# Minibinder mutations against a bacterial flavodoxin-like protein

The target is a flavodoxin-like domain-containing protein from bacteria.

Target sequence: MQILIVYDSFFGNTEQIARQIGEALDKTHKVETVRAGDATAEMTTAAELLIVGSPTRGFRPSEDTARFLDLFGRGSLDGKKVAAFDTRIPVETIQSGLLRFIVNKGGYAAPAIAKKLERSGARLIAPPEGFFVNGTEGPLKEGELERAAAWARSLISG

Starting binder: SSPEEEQRIKDRLAEIIAAIFASIFGIKDVDELTRKVQEAGKGTSVEEITATLEILIEEAKYAQ

Co-folded model of the target and the binder:
Amino acid sequence: MQILIVYDSFFGNTEQIARQIGEALDKTHKVETVRAGDATAEMTTAAELLIVGSPTRGFRPSEDTARFLDLFGRGSLDGKKVAAFDTRIPVETIQSGLLRFIVNKGGYAAPAIAKKLERSGARLIAPPEGFFVNGTEGPLKEGELERAAAWARSLISG
Amino acid sequence: SSPEEEQRIKDRLAEIIAAIFASIFGIKDVDELTRKVQEAGKGTSVEEITATLEILIEEAKYAQ
């Protein structure tokens, strides 16, 4: 299977997740992992599975991720298998009730990525996934790389 | 400062938080959002509300 992983990352956390997903799949599949700013529509056309990941910043995907998603008009991804992930702070560890309210109201990058891909005709093969960071700049919560590998394998084994 | 003055400060901070959030998401009913932010911030110190505003301002930089 030809797999394309498109990600953006500011502090390395989302990059670690994207690379771990790629490593979990590249022994049995052809995997290319590329930053959103470098990803092209041609790369996407060649892929049988497109995985898109972004940190959640400003309650949405990063700007480069959004620009990548904007490459695709309605119907341009018809039938393409897709999955989406983000990195996020766990809402239950936020001690401020006010800040927790704001985060819950604002939402996360992966559901927005998935919605945008589905509007372009893609088939979402798994619920959007979030991987946890301990703070804005990280690090990843302990165990998240292992969880990312397991999630990646689950995408192809059904 | 009096409890009344502290509450006025909290209410003003909640208005600013609501305005920034509404701007990010295109929310038209800012008055209702302000009331919800004020309700969510009940019992929260001025210092904690200010810290939340600072985080929201930083996050707003990436919502452009």

Nothing here was measured in the lab; all structures and binding effects are computational predictions.

## Isoleucine 24 to glutamate

The first mutant changes isoleucine 24 to glutamate in the binder's helix 1, and it is far inferior to the start by the score. Ile24 makes a backbone hydrogen bond to the target's Arg60. Glutamate might seem a natural partner for arginine, but the mutant cannot be placed reliably on the target, so contacts cannot explain the drop. The start remains the incumbent, the best design so far.

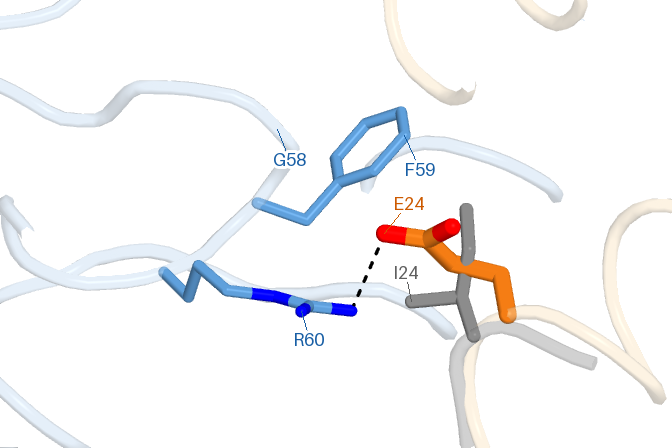
Isoleucine 24 to glutamate, with the old side chain in gray, the new one in orange and the target's Gly58, Phe59 and Arg60 in blue. In every panel, a dashed line is a polar contact in that particular model; a bond that most other predictions lack is treated as absent in the text.

## Lysine 36 to glutamate

Changing lysine 36 to glutamate in helix 2 gives a mutant that is superior by the score. Lys36 holds a positive charge close to the target's Lys105, whereas Glu36 forms a salt bridge with that lysine and rests against the target's Phe101. Relief of the repulsion probably helps, perhaps along with the added packing. The mutation is carried forward.

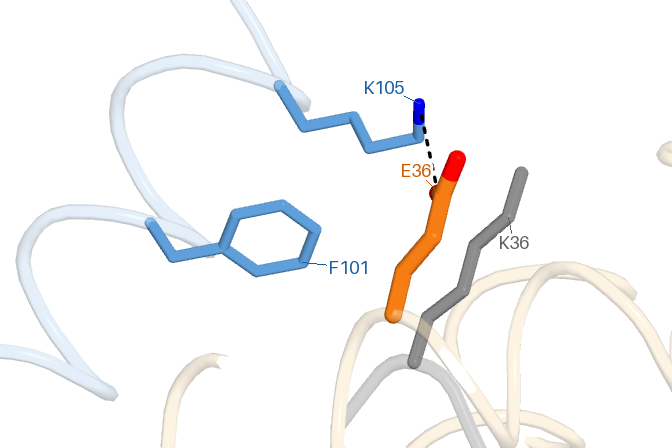
Lysine 36 to glutamate, beside the target's Phe101 and Lys105.

## Glutamate 48 to phenylalanine

In helix 3, glutamate 48 to phenylalanine is far inferior by the score. Glu48 has no lasting contact with the target, and the mutant yields no trustworthy model of the complex, leaving the cause unclear. The incumbent keeps Glu48.

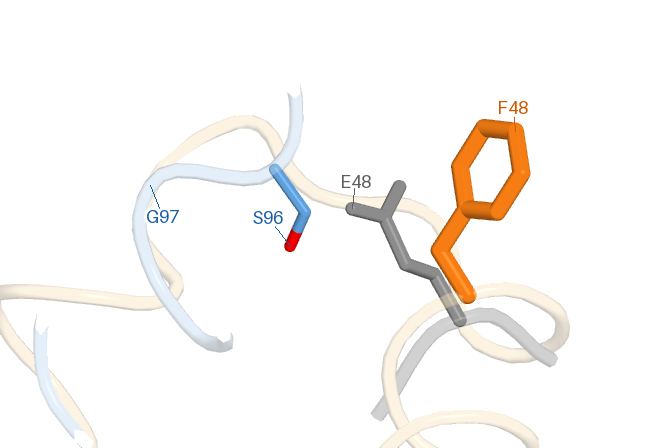
Glutamate 48 to phenylalanine, shown with the target's Ser96 and Gly97.

## Threonine 44 to glutamate

By the score, threonine 44 to glutamate, in a binder loop, is superior to the incumbent. Thr44 makes no consistent contact. Glu44 lies against the target's Ser96 and hydrogen bonds both to it and to the backbone of Gly97 and Leu98.

Those last two residues begin a target helix, where backbone NH groups typically lack partners. A negatively charged carboxylate suits such a site, so Glu44 probably acts as a helix cap. It joins Glu36 in the incumbent.

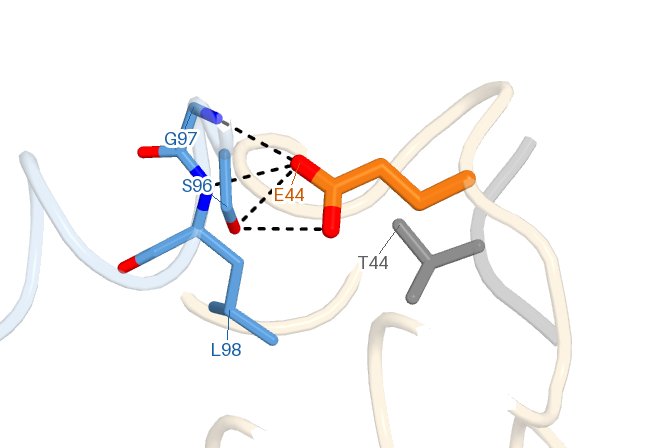
Threonine 44 to glutamate, with the target's Ser96, Gly97 and Leu98.

## Phenylalanine 25 to tyrosine

Back in helix 1, phenylalanine 25 to tyrosine proves inferior by the score. Phe25 touches the target's Phe59, Arg60 and Gly106. Tyr25 loses the Arg60 contact, keeps the others and hydrogen bonds to the Gly106 backbone. Elsewhere, the binder's Leu33 and Ala63 gain contacts with the target's Phe101 and Arg60, respectively.

These gains do not explain the decline, though a hydroxyl at the tip of a rigid ring may be awkward to accommodate. Phe25 stays.

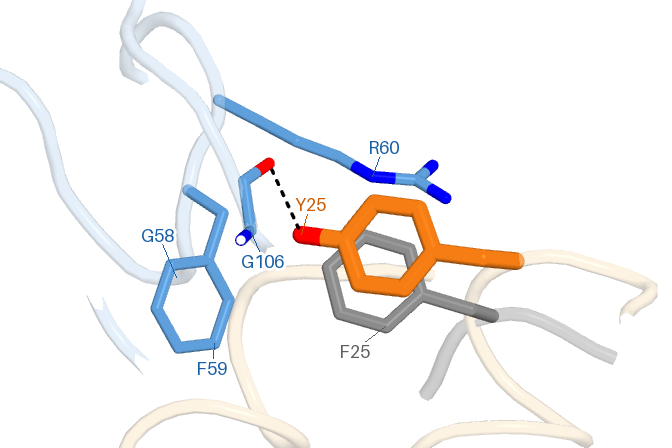
Phenylalanine 25 to tyrosine, alongside the target's Phe59, Arg60 and Gly106.

## Alanine 40 to glutamine

Mutating alanine 40 to glutamine in helix 2 leaves the design about level by the score. Both side chains sit against the target's Leu98 and Phe101. The longer, polar glutamine finds no new partner, which suggests that a methyl group is enough here. The incumbent is unchanged.

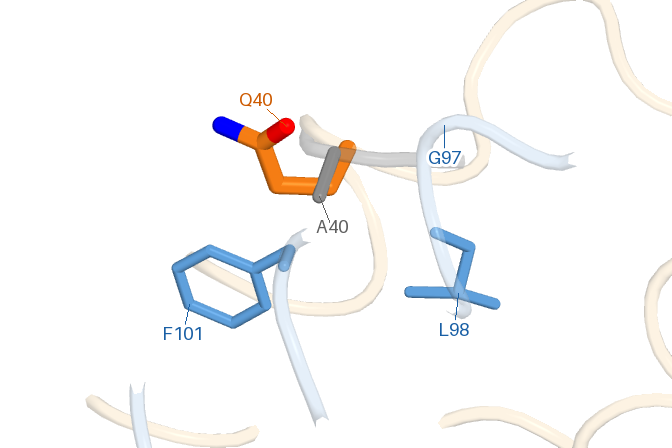
Alanine 40 to glutamine, with the target's Gly97, Leu98 and Phe101.

## Valine 37 to tryptophan

The mutant carrying valine 37 to tryptophan, also in helix 2, is inferior by the score. Val37 touches the target's Leu98, while Trp37 spreads across Leu98, Phe101 and Ile102. Wider contact need not mean a better fit, and the bulky ring may crowd a space that valine fills comfortably. Val37 is retained.

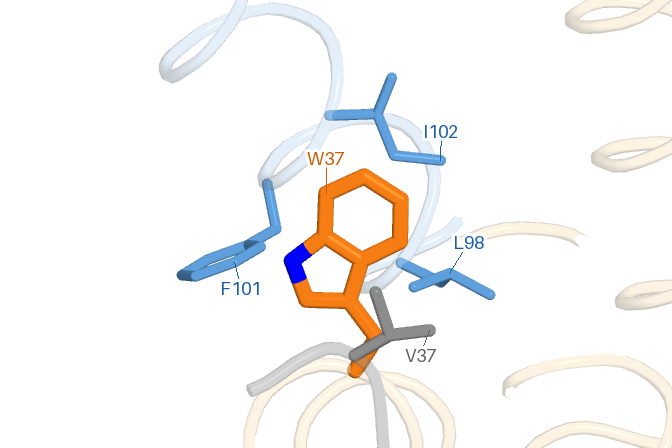
Valine 37 to tryptophan, next to the target's Leu98, Phe101 and Ile102.

## Alanine 63 to serine

Near the end of helix 3, alanine 63 to serine roughly ties with the incumbent by the score. Ala63 rests on the target's Gly58, and Ser63 instead hydrogen bonds to that residue's backbone. Since a hydroxyl must trade bonds with water to make such a contact, the net benefit may be small. The mutation is not kept.

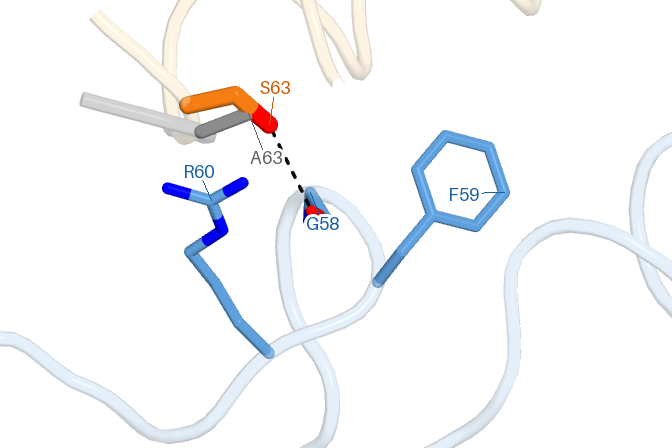
Alanine 63 to serine, with the target's Gly58, Phe59 and Arg60.

## Phenylalanine 25 to serine

Changing phenylalanine 25 to serine in helix 1 makes little difference by the score. The ring's contacts with the target's Phe59, Arg60 and Gly106 disappear, and Ser25 forms no steady replacements.

Other binder residues may compensate: Phe21 now reaches the target's Phe59, Ile27 its Lys105 and Leu33 its Phe101. The ring therefore looks dispensable, although the incumbent keeps it.

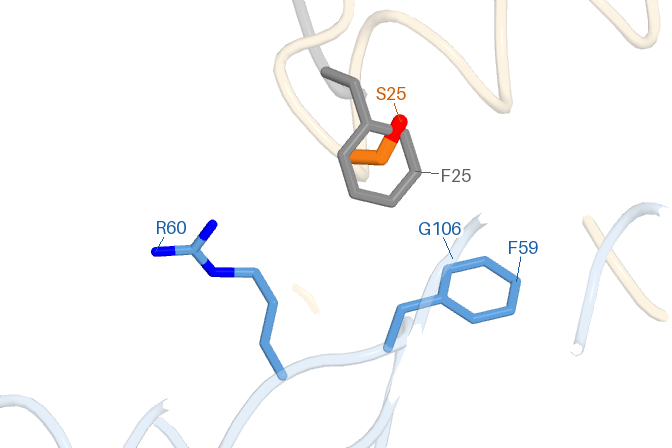
Phenylalanine 25 to serine, shown with the target's Phe59, Arg60 and Gly106.

## Glutamate 59 to threonine

With glutamate 59 to threonine in helix 3, the design is inferior by the score. Glu59 hydrogen bonds to the backbone of the target's Gly58 and leans on the target's Phe59, whereas Thr59 only grazes Gly58.

The binder's Tyr62 also loses its hydrogen bond and packing with the target's Arg57, and its Leu33 parts from the target's Lys105. Threonine is plausibly too short to hold the target loop as glutamate does. Glu59 remains.

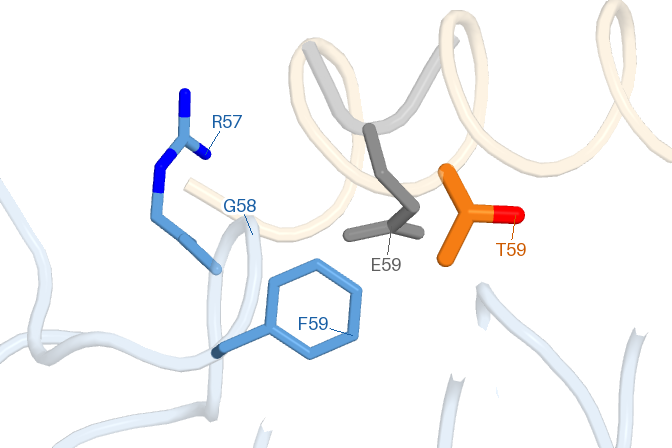
Glutamate 59 to threonine, beside the target's Arg57, Gly58 and Phe59.

## Phenylalanine 25 to leucine

By the score, phenylalanine 25 to leucine in helix 1 is comparable to the incumbent. Leu25 keeps contact with the target's Gly106 but not with Phe59 or Arg60. As in the serine mutant, the binder's Phe21 picks up the target's Phe59 and its Leu33 meets the target's Phe101, again suggesting that other residues can cover for a smaller side chain. The incumbent stands.

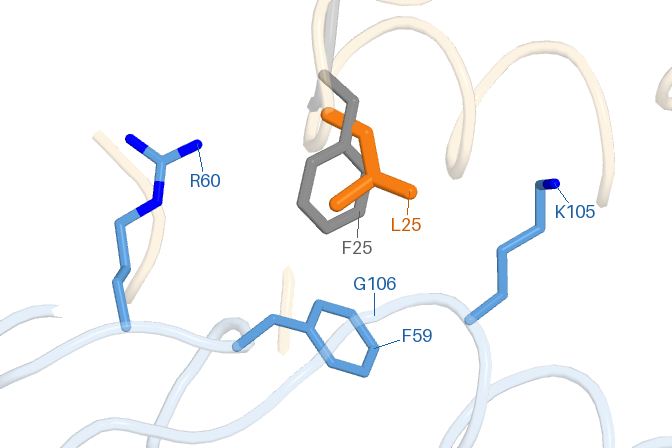
Phenylalanine 25 to leucine, with the target's Phe59, Arg60, Lys105 and Gly106.

## Glutamate 44 to lysine

The loop mutation glutamate 44 to lysine is inferior by the score, and by a wide margin. Glu44 hydrogen bonds to the target's Ser96 and the backbone of Gly97 and Leu98, while the mutant has no dependable placement to inspect. Lysine's charged amine cannot accept hydrogen bonds and is likely unwelcome at the partially positive start of a helix. Glu44 stays.

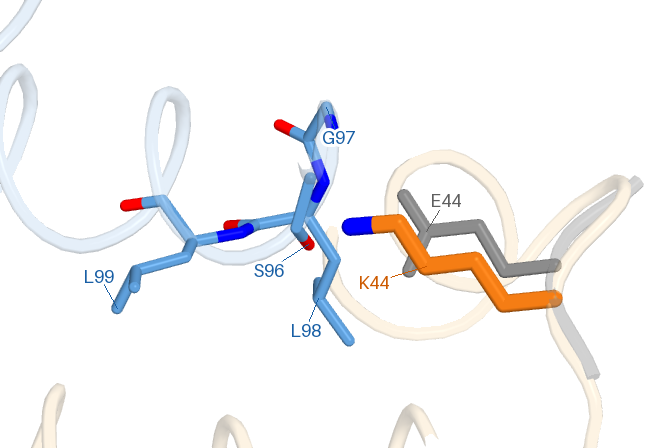
Glutamate 44 to lysine, with the mutant overlaid on the incumbent's pose near the target's Ser96, Gly97, Leu98 and Leu99.

## Glutamate 36 to methionine

In helix 2, glutamate 36 to methionine comes out about even by the score. Met36 still lies against the target's Phe101 but cannot form the salt bridge to Lys105. The earlier gain at this position may thus owe more to removing the binder's lysine, or to covering Phe101, than to the ion pair itself. Glu36 is retained.

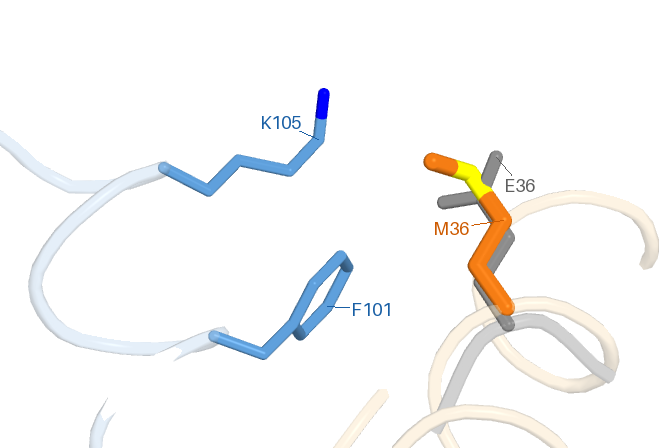
Glutamate 36 to methionine, alongside the target's Phe101 and Lys105.

## Isoleucine 55 to tryptophan

Mutating isoleucine 55 to tryptophan in helix 3 makes the design superior by the score. Ile55 touches only the target's Leu99, while Trp55 spans Phe59, Leu99 and Val103. The broad indole ring appears to fill a hydrophobic patch between the target's loop and helix.

The binder's Glu59 also gains a salt bridge to the target's Arg57, and its Ala63 a backbone hydrogen bond to the target's Arg60, either of which may contribute. Trp55 is carried forward with Glu36 and Glu44.

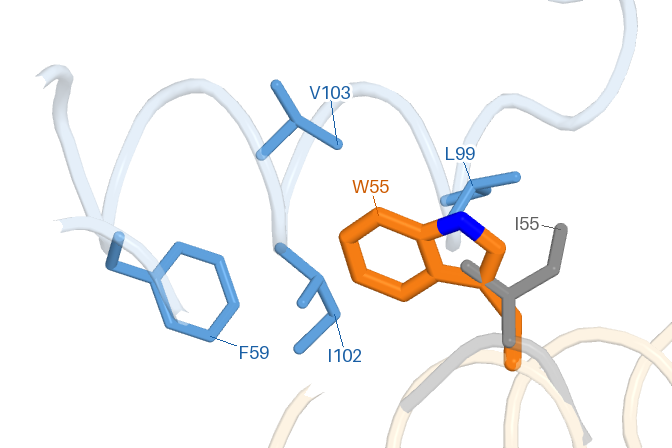
Isoleucine 55 to tryptophan, with the target's Phe59, Leu99, Ile102 and Val103.

## Glutamate 44 to leucine

Against this incumbent, glutamate 44 to leucine in the loop is inferior by the score. Leu44 touches the target's Leu98 but gives up the hydrogen bonds to Ser96, Gly97 and Leu98. The salt bridge from the binder's Glu59 to the target's Arg57 also disappears. Hydrophobic contact seems a poor substitute for capping the helix, and the mutation is dropped.

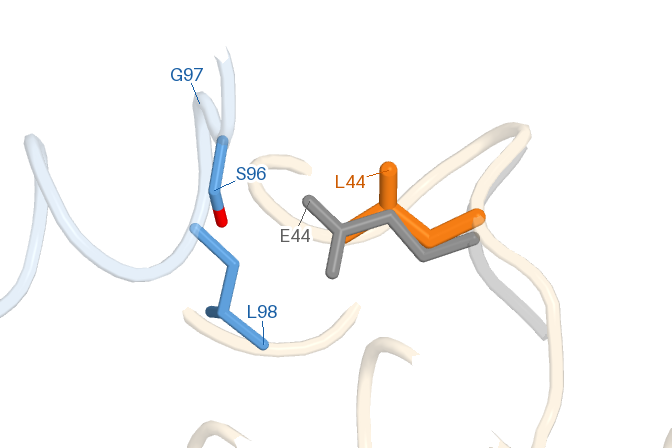
Glutamate 44 to leucine, next to the target's Ser96, Gly97 and Leu98.

## Alanine 40 to glutamine, with Trp55 present

Alanine 40 to glutamine returns in helix 2 and is about equal to the incumbent by the score. Either residue contacts the target's Leu98 and Phe101, so Trp55 does not appear to alter what this position needs. Ala40 remains.

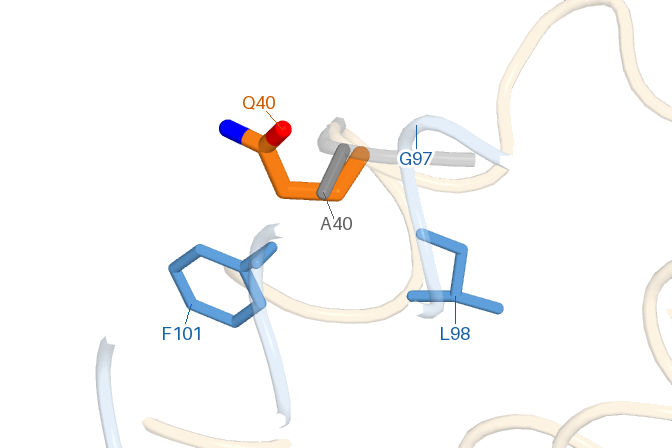
Alanine 40 to glutamine, shown with the target's Gly97, Leu98 and Phe101.

## Glutamate 59 to aspartate

Shortening glutamate 59 to aspartate in helix 3 produces a mutant that is far inferior by the score. Asp59 keeps the hydrogen bond to the backbone of the target's Gly58 but loses the salt bridge to Arg57. The charge is unchanged, so reach is the likely issue, consistent with the threonine mutant. The incumbent keeps Glu59.

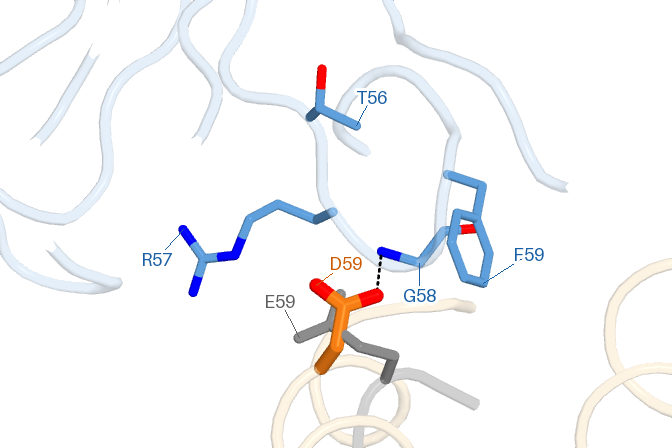
Glutamate 59 to aspartate, with the target's Thr56, Arg57, Gly58 and Phe59.

## The final design

The best design of the series combines lysine 36 to glutamate, threonine 44 to glutamate and isoleucine 55 to tryptophan. It is far superior to the start by the score, and its interface is predicted with confidence.

Final binder: SSPEEEQRIKDRLAEIIAAIFASIFGIKDVDELTREVQEAGKGESVEEITATLEWLIEEAKYAQ

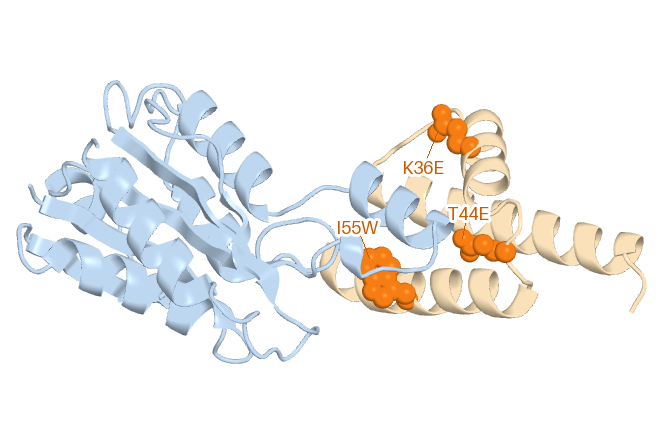
The whole final complex, with the target in pale blue, the binder in pale orange and the side chains that differ from the start as orange spheres.

## What this target wants from a binder

The predictions favor hydrophobic coverage of the target's Phe59 and its helix from Leu98 to Gly106. The binder's Phe21, Ile24, Leu33, Ala40, Ile49, Thr52 and Leu56 provide much of it, and a large aromatic side chain at position 55 reaches both loop and helix.

Around that patch, they favor glutamate at binder position 44, to cap the target helix, and at position 59, to reach both the target's Arg57 and its Gly58 backbone. The binder's Tyr62 and Ala63 lie along the same target loop. At position 36, facing the target's Phe101 and Lys105, glutamate and methionine serve about equally. There is also latitude for leucine or serine at position 25, glutamine at 40 and serine at 63.

The predictions argue against lysine at binder position 36, lysine or leucine at 44, the shorter threonine or aspartate at 59, tryptophan at 37 and tyrosine at 25. They also strongly disfavor glutamate at 24 and phenylalanine at 48, for reasons the contacts leave open.